Mutating a minibinder against an NlpC/P60 domain-containing protein

Target, a metazoan NlpC/P60 domain-containing protein: MASQGKEEAPDRACRDQNEACAETPSLQDAFRIFREKKRRELRERKARDQGREVERDEATLERLRNKFLQTALSYCGVPYARRYHEPDSPTHHAPLFLDCCGLVRRVLRDMKEELGFTVGPWNQAYQFDTLPVALSGPEEMRPGDLVFVSGTYFNEQRKQQRHGMVHVEIWLGDGEKTVGARWQKGRVEIHESYQFVSKSYHSMQYHFRSIDTWLNGICRRLELIAEPLNVSFSPIIL

Starting binder, 77 residues: MSEYQKEMIEVLEQFLEEMPELNPSVDISELYDDLDEFIDILEELGLLTEEVDRETVRSMFMDVLYEMSSSDDDDDQ

In silico complex, binder last:
Amino acid sequence: MASQGKEEAPDRACRDQNEACAETPSLQDAFRIFREKKRRELRERKARDQGREVERDEATLERLRNKFLQTALSYCGVPYARRYHEPDSPTHHAPLFLDCCGLVRRVLRDMKEELGFTVGPWNQAYQFDTLPVALSGPEEMRPGDLVFVSGTYFNEQRKQQRHGMVHVEIWLGDGEKTVGARWQKGRVEIHESYQFVSKSYHSMQYHFRSIDTWLNGICRRLELIAEPLNVSFSPIIL
Amino acid sequence: MSEYQKEMIEVLEQFLEEMPELNPSVDISELYDDLDEFIDILEELGLLTEEVDRETVRSMFMDVLYEMSSSDDDDDQ
């Protein structure tokens, strides 16, 4: 059989074979492929989801807000621990323990049917990213709103939190009182103020966030354009 | 721990760092589906080994997920 085919193919085949011989795929190459696939899926999902917005009247929002806070208060006395208690977790059947972000996640899970979502398994730094409505201070806070704490660990070997966001508590609506799980207190309890002296971190700053978007069934971040999140988050700079 | 295991943990950390930005309300079963999709890519590229197989990657993922779901307070115990 005559093999007069493709004079150009040898160069391309050599290049393809050279790539296969010279560069083995890396774990980062695999993740890059995966990331591009998920970014494409996100764009498609956003195109589909514009019609599934939840609209709730004020009476419903007020009821859900009260339930959010009352559900959080129902966990007072639960011991503090760094635990993840999802149904598929090895610790699902262990005694209930909650850390600061775990309390918030647990309340959202308890209210899944009414809210129409759950927050994922990530900590307070990521929960913060799902609450875009900033409040200027305590006088604007309503029961159930969240106060987040940014800070710097005393232990310099500790990994920096996203946005420096080290803690979260739930506003009671009575003075400066909050409900939250503080390591130093050993349990979920009501605190006289959102302000405290930590043994873990210093340079604490407080960030007040409305939960209205969660009460409306919205728990998502702004889509990342690679540039904006590489810049310091403006509220944290404050 | 081998150097490859350390590299795998680092990429799983990156996986979990970046996934909240795409859909922070994803439930845990959807997250496991995403992990299996990533492991399928690892397998297609020949990046799984006898030491670091699919089940080991899942176990490493659960350890990283545990660390990222916690508040990271001074609970050293």

Binder helices 1 and 2 lay against a target helix offering nonpolar L27, A30, F31 and F34, followed by basic R35, K37, K38 and R39. The end of binder helix 1, the next loop and helix 3 gathered around target P121, W122 and Y126, while the acidic tail reached toward target R158 and W183.

All structures and effects on binding here were computed predictions, not measurements. Each variant was built on the best design so far and compared with it, and its mutations were carried forward only if predicted binding improved.

1. Binding to the target after E18->Y/N23->H/D34->P/F38->L was predicted to fall. Binder Y18 and H23 found new contacts, but the salt bridges to target R35 and K38 disappeared, and the smaller L38 no longer reached target A30 or F31. Proline, lacking a backbone NH, may also have strained binder helix 2.

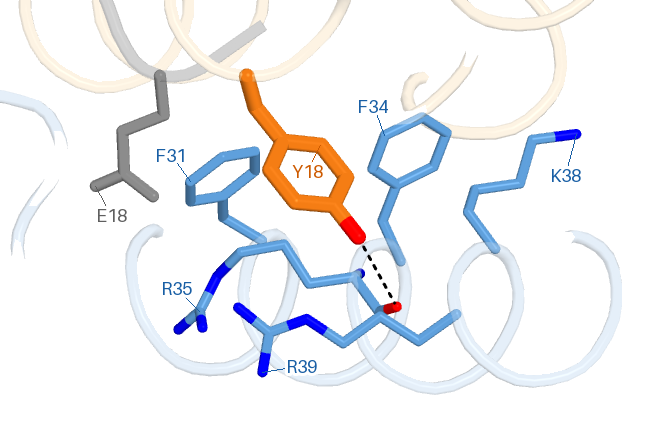
Binder E18->Y beside target F31, F34 and R35, with the old side chain gray, the new one orange and target residues blue. Dashes in these pictures mark polar contacts in a single prediction; a bond that most other predictions lack is treated as absent in the text.

2. Computationally, the binder carrying Q14->R/L47->M bound comparably to the starting design. Arginine preserved the hydrogen bond to target Q28 and the contact with F31, although it brought positive charge near target R35. In the loop after helix 2, methionine covered target S26 and L27 as leucine had.

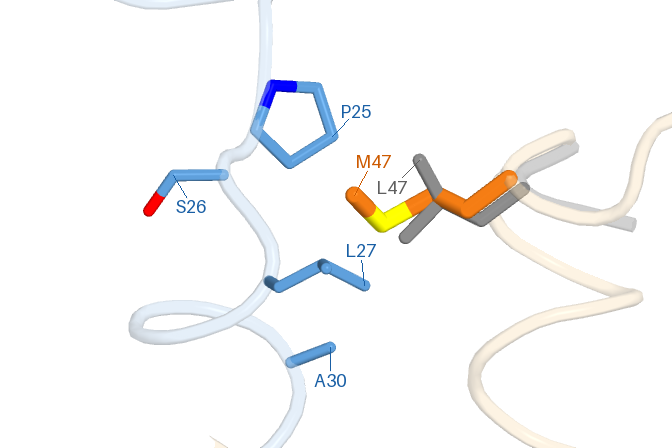
Binder L47->M near target P25, S26, L27 and A30.

3. What M8->W/D74->Q did, basically, was leave predicted binding as it was. Tryptophan in helix 1 rested on target L27 like the methionine before it, while binder Y4 lost that contact. In the tail, glutamine gave up target S200 and only grazed W183, suggesting that this packing was dispensable.

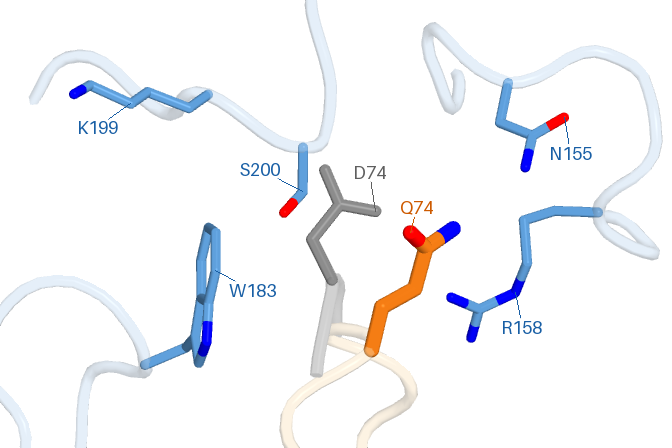
Binder D74->Q near target R158, W183 and S200.

4. The modelled interaction made by the E17->D/E18->D/N23->F/L65->F variant lost strength against the starting design. Both shorter acids kept their salt bridges, binder F65 still met target P121, and binder F23 added packing against target K38 and R45. However, target W122 lost its hydrogen bond with the binder's L16 backbone and its contact with binder M68, which may have outweighed the additions.

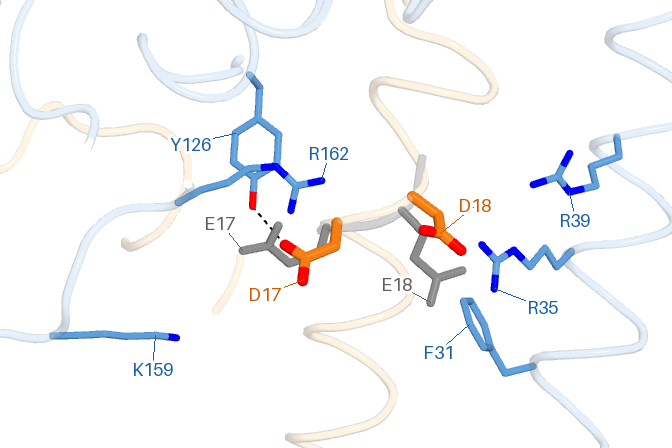
Binder E17->D/E18->D with target F31, R35, Y126 and R162.

5. Following Y4->F/F15->L/P24->E/L65->F, the complex showed impaired binding in the prediction. Binder positions 4, 15 and 65 kept their partners. Loop residue P24 had touched target T130 and R220 and shared a backbone hydrogen bond with G120; glutamate instead met target L42 and formed a salt bridge with R220. Helix 1 also lost contacts with target W122 and Y126, so the rigid proline may have been organizing this region.

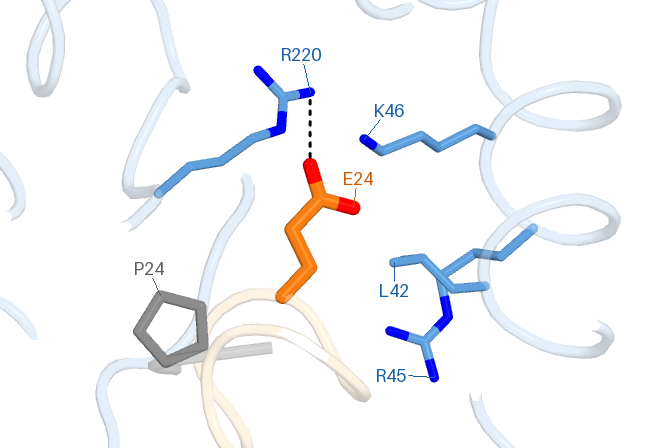
Binder P24->E near target L42, R45 and R220, with the old binder laid onto the new pose.

6. N23->P/S69->G was predicted to leave the binder holding the target less tightly. Position 23 made little contact in either form. At the end of helix 3, glycine exchanged serine's packing against target P121 for a backbone hydrogen bond to target R105, and binder V26 came off target W122. New salt bridges elsewhere apparently did not compensate.

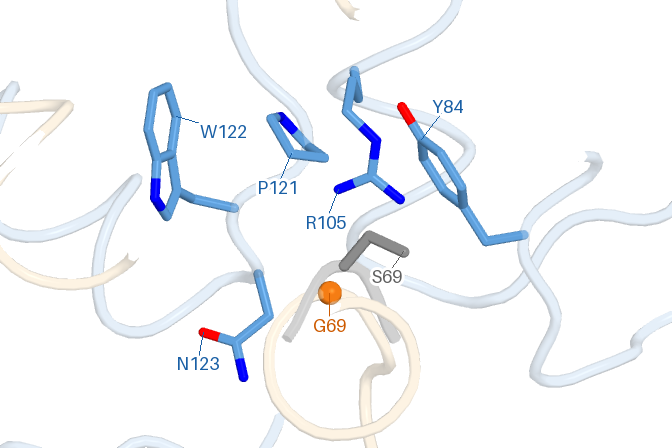
Binder S69->G among target R105, P121, W122 and N123.

7. Predicted binding after E13->D/E21->M/L45->F/S71->K was reduced. Binder S71 had hydrogen-bonded to target Y80 and D99; the longer lysine lost those bonds, though its backbone found target Y153. Methionine could not keep the salt bridge to target R221. Either loss could have mattered, whereas binder D13 stayed peripheral and F45 retained leucine's partners.

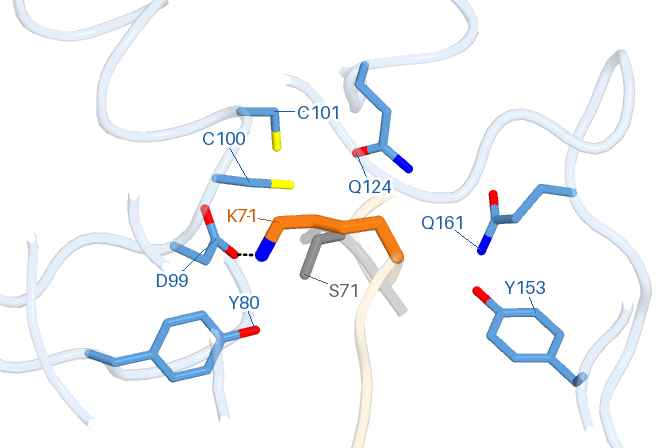
Binder S71->K with target Y80, D99, C100 and Y153.

8. Computationally, the binder carrying I41->E/D75->Q bound about as well as the starting design. Isoleucine in helix 2 had covered target A30, I33 and F34. Glutamate kept only F34 but paired with target K37, and the tail glutamine settled against target R82. The new contacts may have offset the lost nonpolar packing.

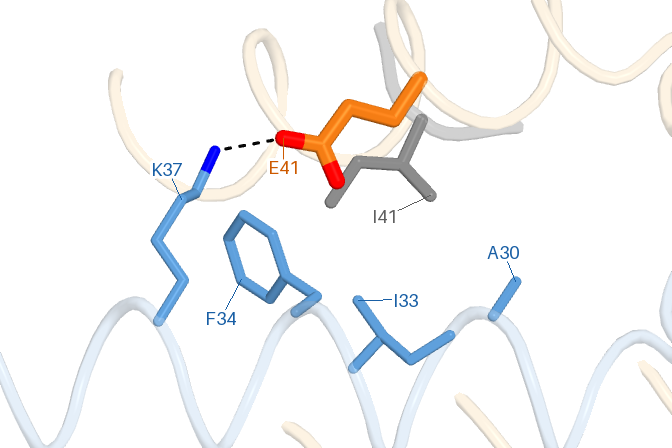
Binder I41->E facing target A30, I33, F34 and K37.

9. In effect, Q14->E/Y32->F left computed binding where it was. Binder position 14 stayed on target F31 and traded a hydrogen bond with Q28 for a salt bridge with R35, plausibly an even exchange at an exposed site. Phenylalanine in helix 2 picked up target P87 without evident benefit.

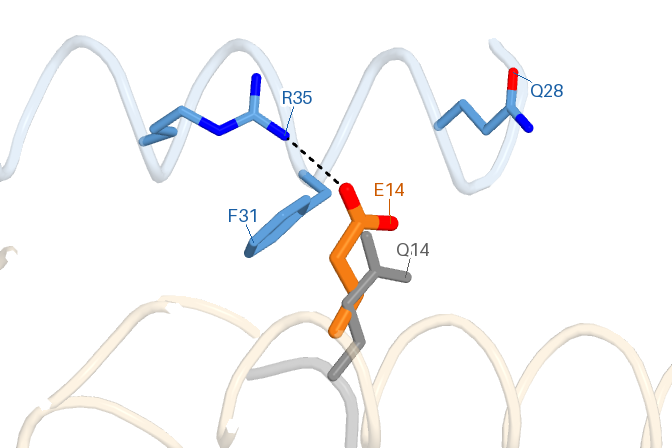
Binder Q14->E beside target Q28, F31 and R35.

10. The predicted interaction made by the L16->K/L22->M/L45->T/D74->E variant lost a great deal of strength. The binder could not be placed reliably, so its new contacts were unknown. Previously, binder L16 had leaned on target W122, L22 on R39, L45 on P25 and A30, and D74 on W183 and S200. Making positions 16 and 45 charged or polar may have undermined separate nonpolar patches at once.

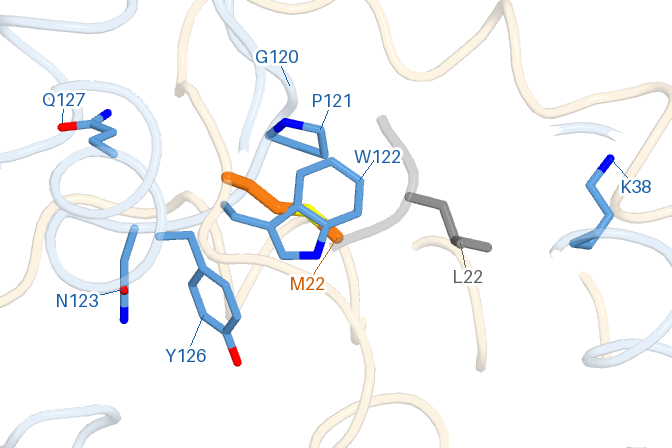
Binder L22->M, laid onto the earlier design's pose, with target K38, P121, W122 and Y126.

11. Following L22->I/D34->Y, the modelled complex showed unchanged binding. Isoleucine shifted the contact at position 22 from target R39 to K38. Tyrosine gave up the salt bridge to target K38 but lay against that lysine and target F34, so packing may have substituted for charge pairing.

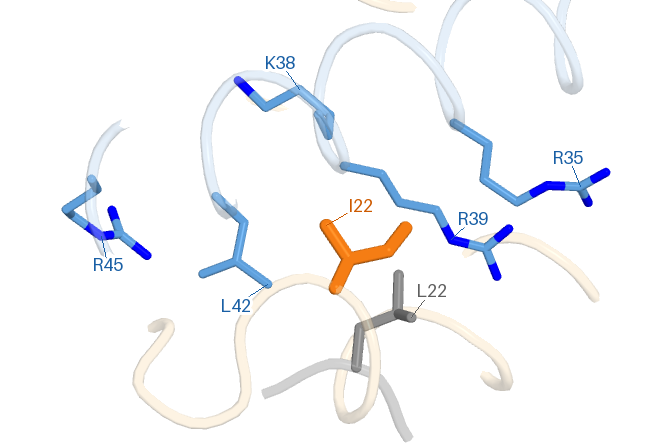
Binder L22->I near target K38, R39 and L42.

12. F15->I/E18->Y was predicted to leave the binder holding the target more tightly, and this became the best design so far. Isoleucine kept helix 1 against target F31 and F34 with less bulk. Tyrosine replaced the salt bridge to target R35 with packing along that arginine and a hydrogen bond to target R39. Neither mutation was tested alone, and Y18 had also appeared in the unfavorable variant 1.

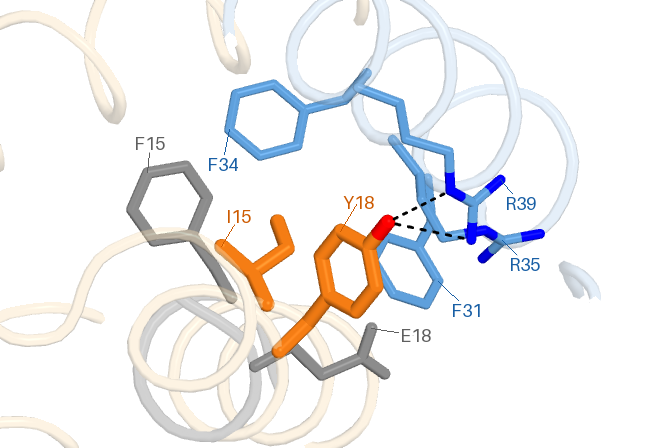
Binder F15->I/E18->Y against target F31, F34, R35 and R39.

13. Predicted binding after S25->H/Y66->Q fell sharply. In the best design so far, binder S25 hydrogen-bonded to the backbone of target T118 and C219. Histidine touched target F117 and C219 but made neither bond, and neighboring binder P24 lost its backbone bond to target G120. Position 66 made only glancing contact before and after, so disruption of the loop seemed the likelier cause.

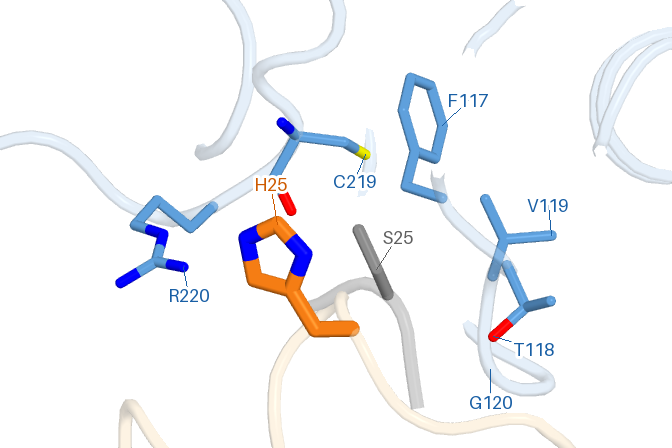
Binder S25->H beside target F117, T118, G120 and C219.

14. Computationally, the binder carrying Y18->E/P20->A bound favorably compared with the best design so far, and replaced it. The restored glutamate formed a salt bridge with target R39, while alanine kept proline's contacts with target W122 and Y126. Binder L16 now packed against W122, whose hydrogen bond passed from the backbone of L16 to that of binder P24. Alanine may have let helix 1 settle more comfortably. Only F15->I/P20->A now distinguished the binder from the start.

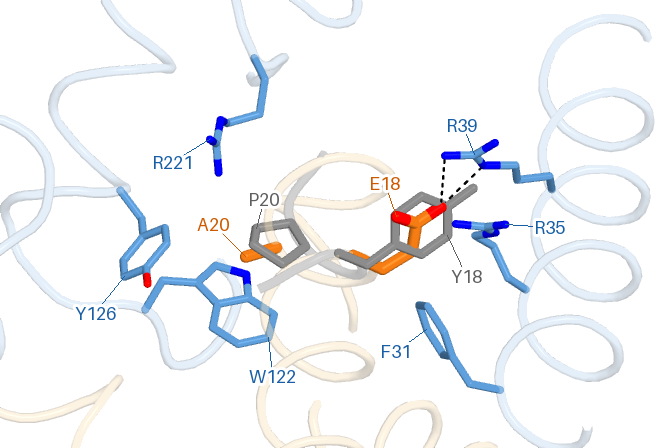
Binder Y18->E/P20->A with target R35, R39, W122 and Y126.

15. What E21->S/L45->K did was leave expected binding as it was. Serine lost a salt bridge to target R162 but hydrogen-bonded to target R221. Lysine in helix 2 kept target P25 while releasing A30. Position 45 could thus accept a polar residue here, which cautioned against blaming it alone for variant 10.

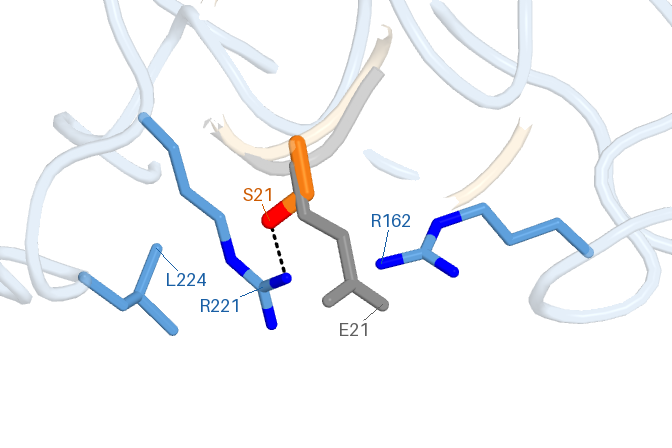
Binder E21->S near target R162, R221 and L224.

16. The modelled interaction made by the E21->F/L22->V/E67->R/M68->F variant gained strength, and all four mutations were carried forward. Binder F21 gave up the salt bridge to target R162 but spread across target R39, R221, E223 and L224, whose side chains offer carbon surface to a ring. Binder V22 kept target L42 and added K38 and a backbone hydrogen bond to R45, while binder V26 gained a backbone bond to target G120. Helix 3 looked less helpful: R67 lost the salt bridge to target R82 and approached the like-charged K159, and F68 kept target N123 and Y126 but left W122.

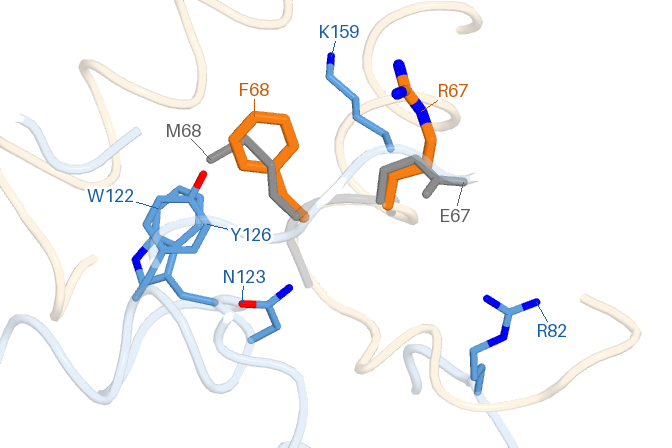
Binder E67->R/M68->F with target R82, W122, N123, Y126 and K159.

17. Following V11->I/I28->V, the complex showed no change in predicted binding. The larger residue in helix 1 reached beyond target L27 to Q28 and F31, while binder position 28 had no consistent partner in either form. The extra contacts brought no evident gain.

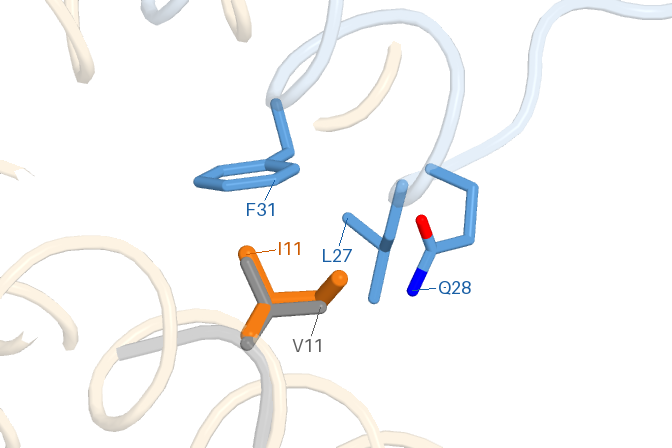
Binder V11->I beside target L27, Q28 and F31.

18. F21->L/D34->E was predicted to leave the binder holding the target less tightly. Leucine retained target R221 but lost R39, E223 and L224, and the backbone bond between binder V26 and target G120 disappeared. Glutamate kept the salt bridge to target K38 but came off target F34. The result fitted a role for the ring at position 21 without isolating it.

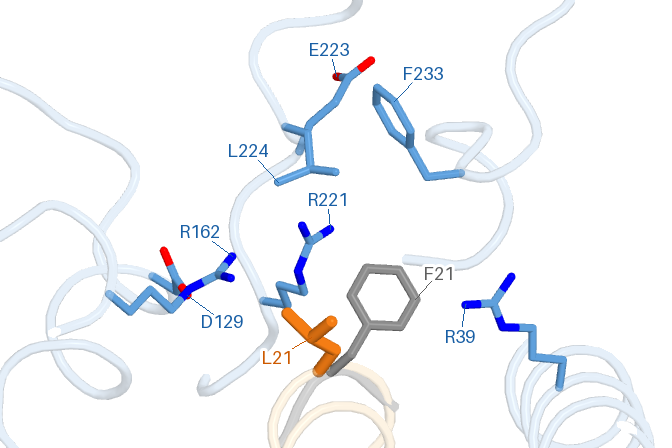
Binder F21->L among target R39, R221, E223 and L224.

The best design overall was variant 16, which carried F15->I/P20->A/E21->F/L22->V/E67->R/M68->F and was predicted to bind far better than the start.

Final sequence: MSEYQKEMIEVLEQILEEMAFVNPSVDISELYDDLDEFIDILEELGLLTEEVDRETVRSMFMDVLYRFSSSDDDDDQ

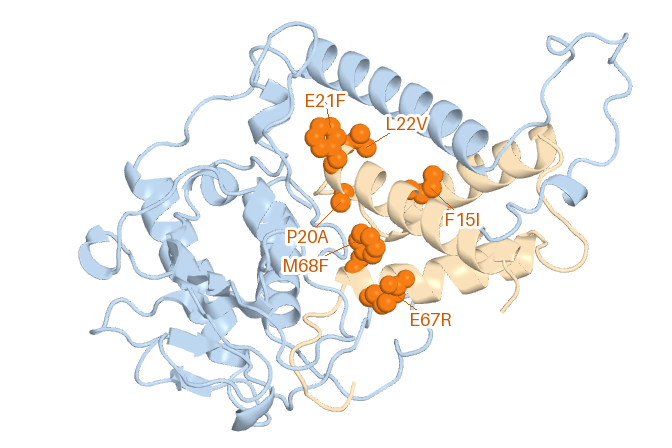
The whole final complex, with the target pale blue, the binder pale orange and side chains that differ from the start as orange spheres.

Because mutations always came in groups, the lessons for single positions remained inferences. The predictions favored a nonpolar binder face, including V11, I15, M19, F38 and I41, over target L27, A30, F31 and F34. Around it, binder acids E17, E18, D34 and E37 paired with target arginines and lysines, although individual salt bridges could be traded for packing. Near target W122 and Y126, the favored binder had nonpolar L16, A20 and F68, with an aromatic ring at position 21 reaching toward target R221 and L224.

The predictions also favored keeping binder P24 and a small S25, with the loop backbone bonded to target G120, and a small hydrogen-bonding S71 beside target Y80 and D99. Binder positions 8, 11, 14 and 47 tolerated the replacements tried. The changes to avoid, judging by the variants predicted to bind worse, were bulk or charge at binder positions 24, 25 and 71, charge at 16, glycine at 69 and proline within helix 2.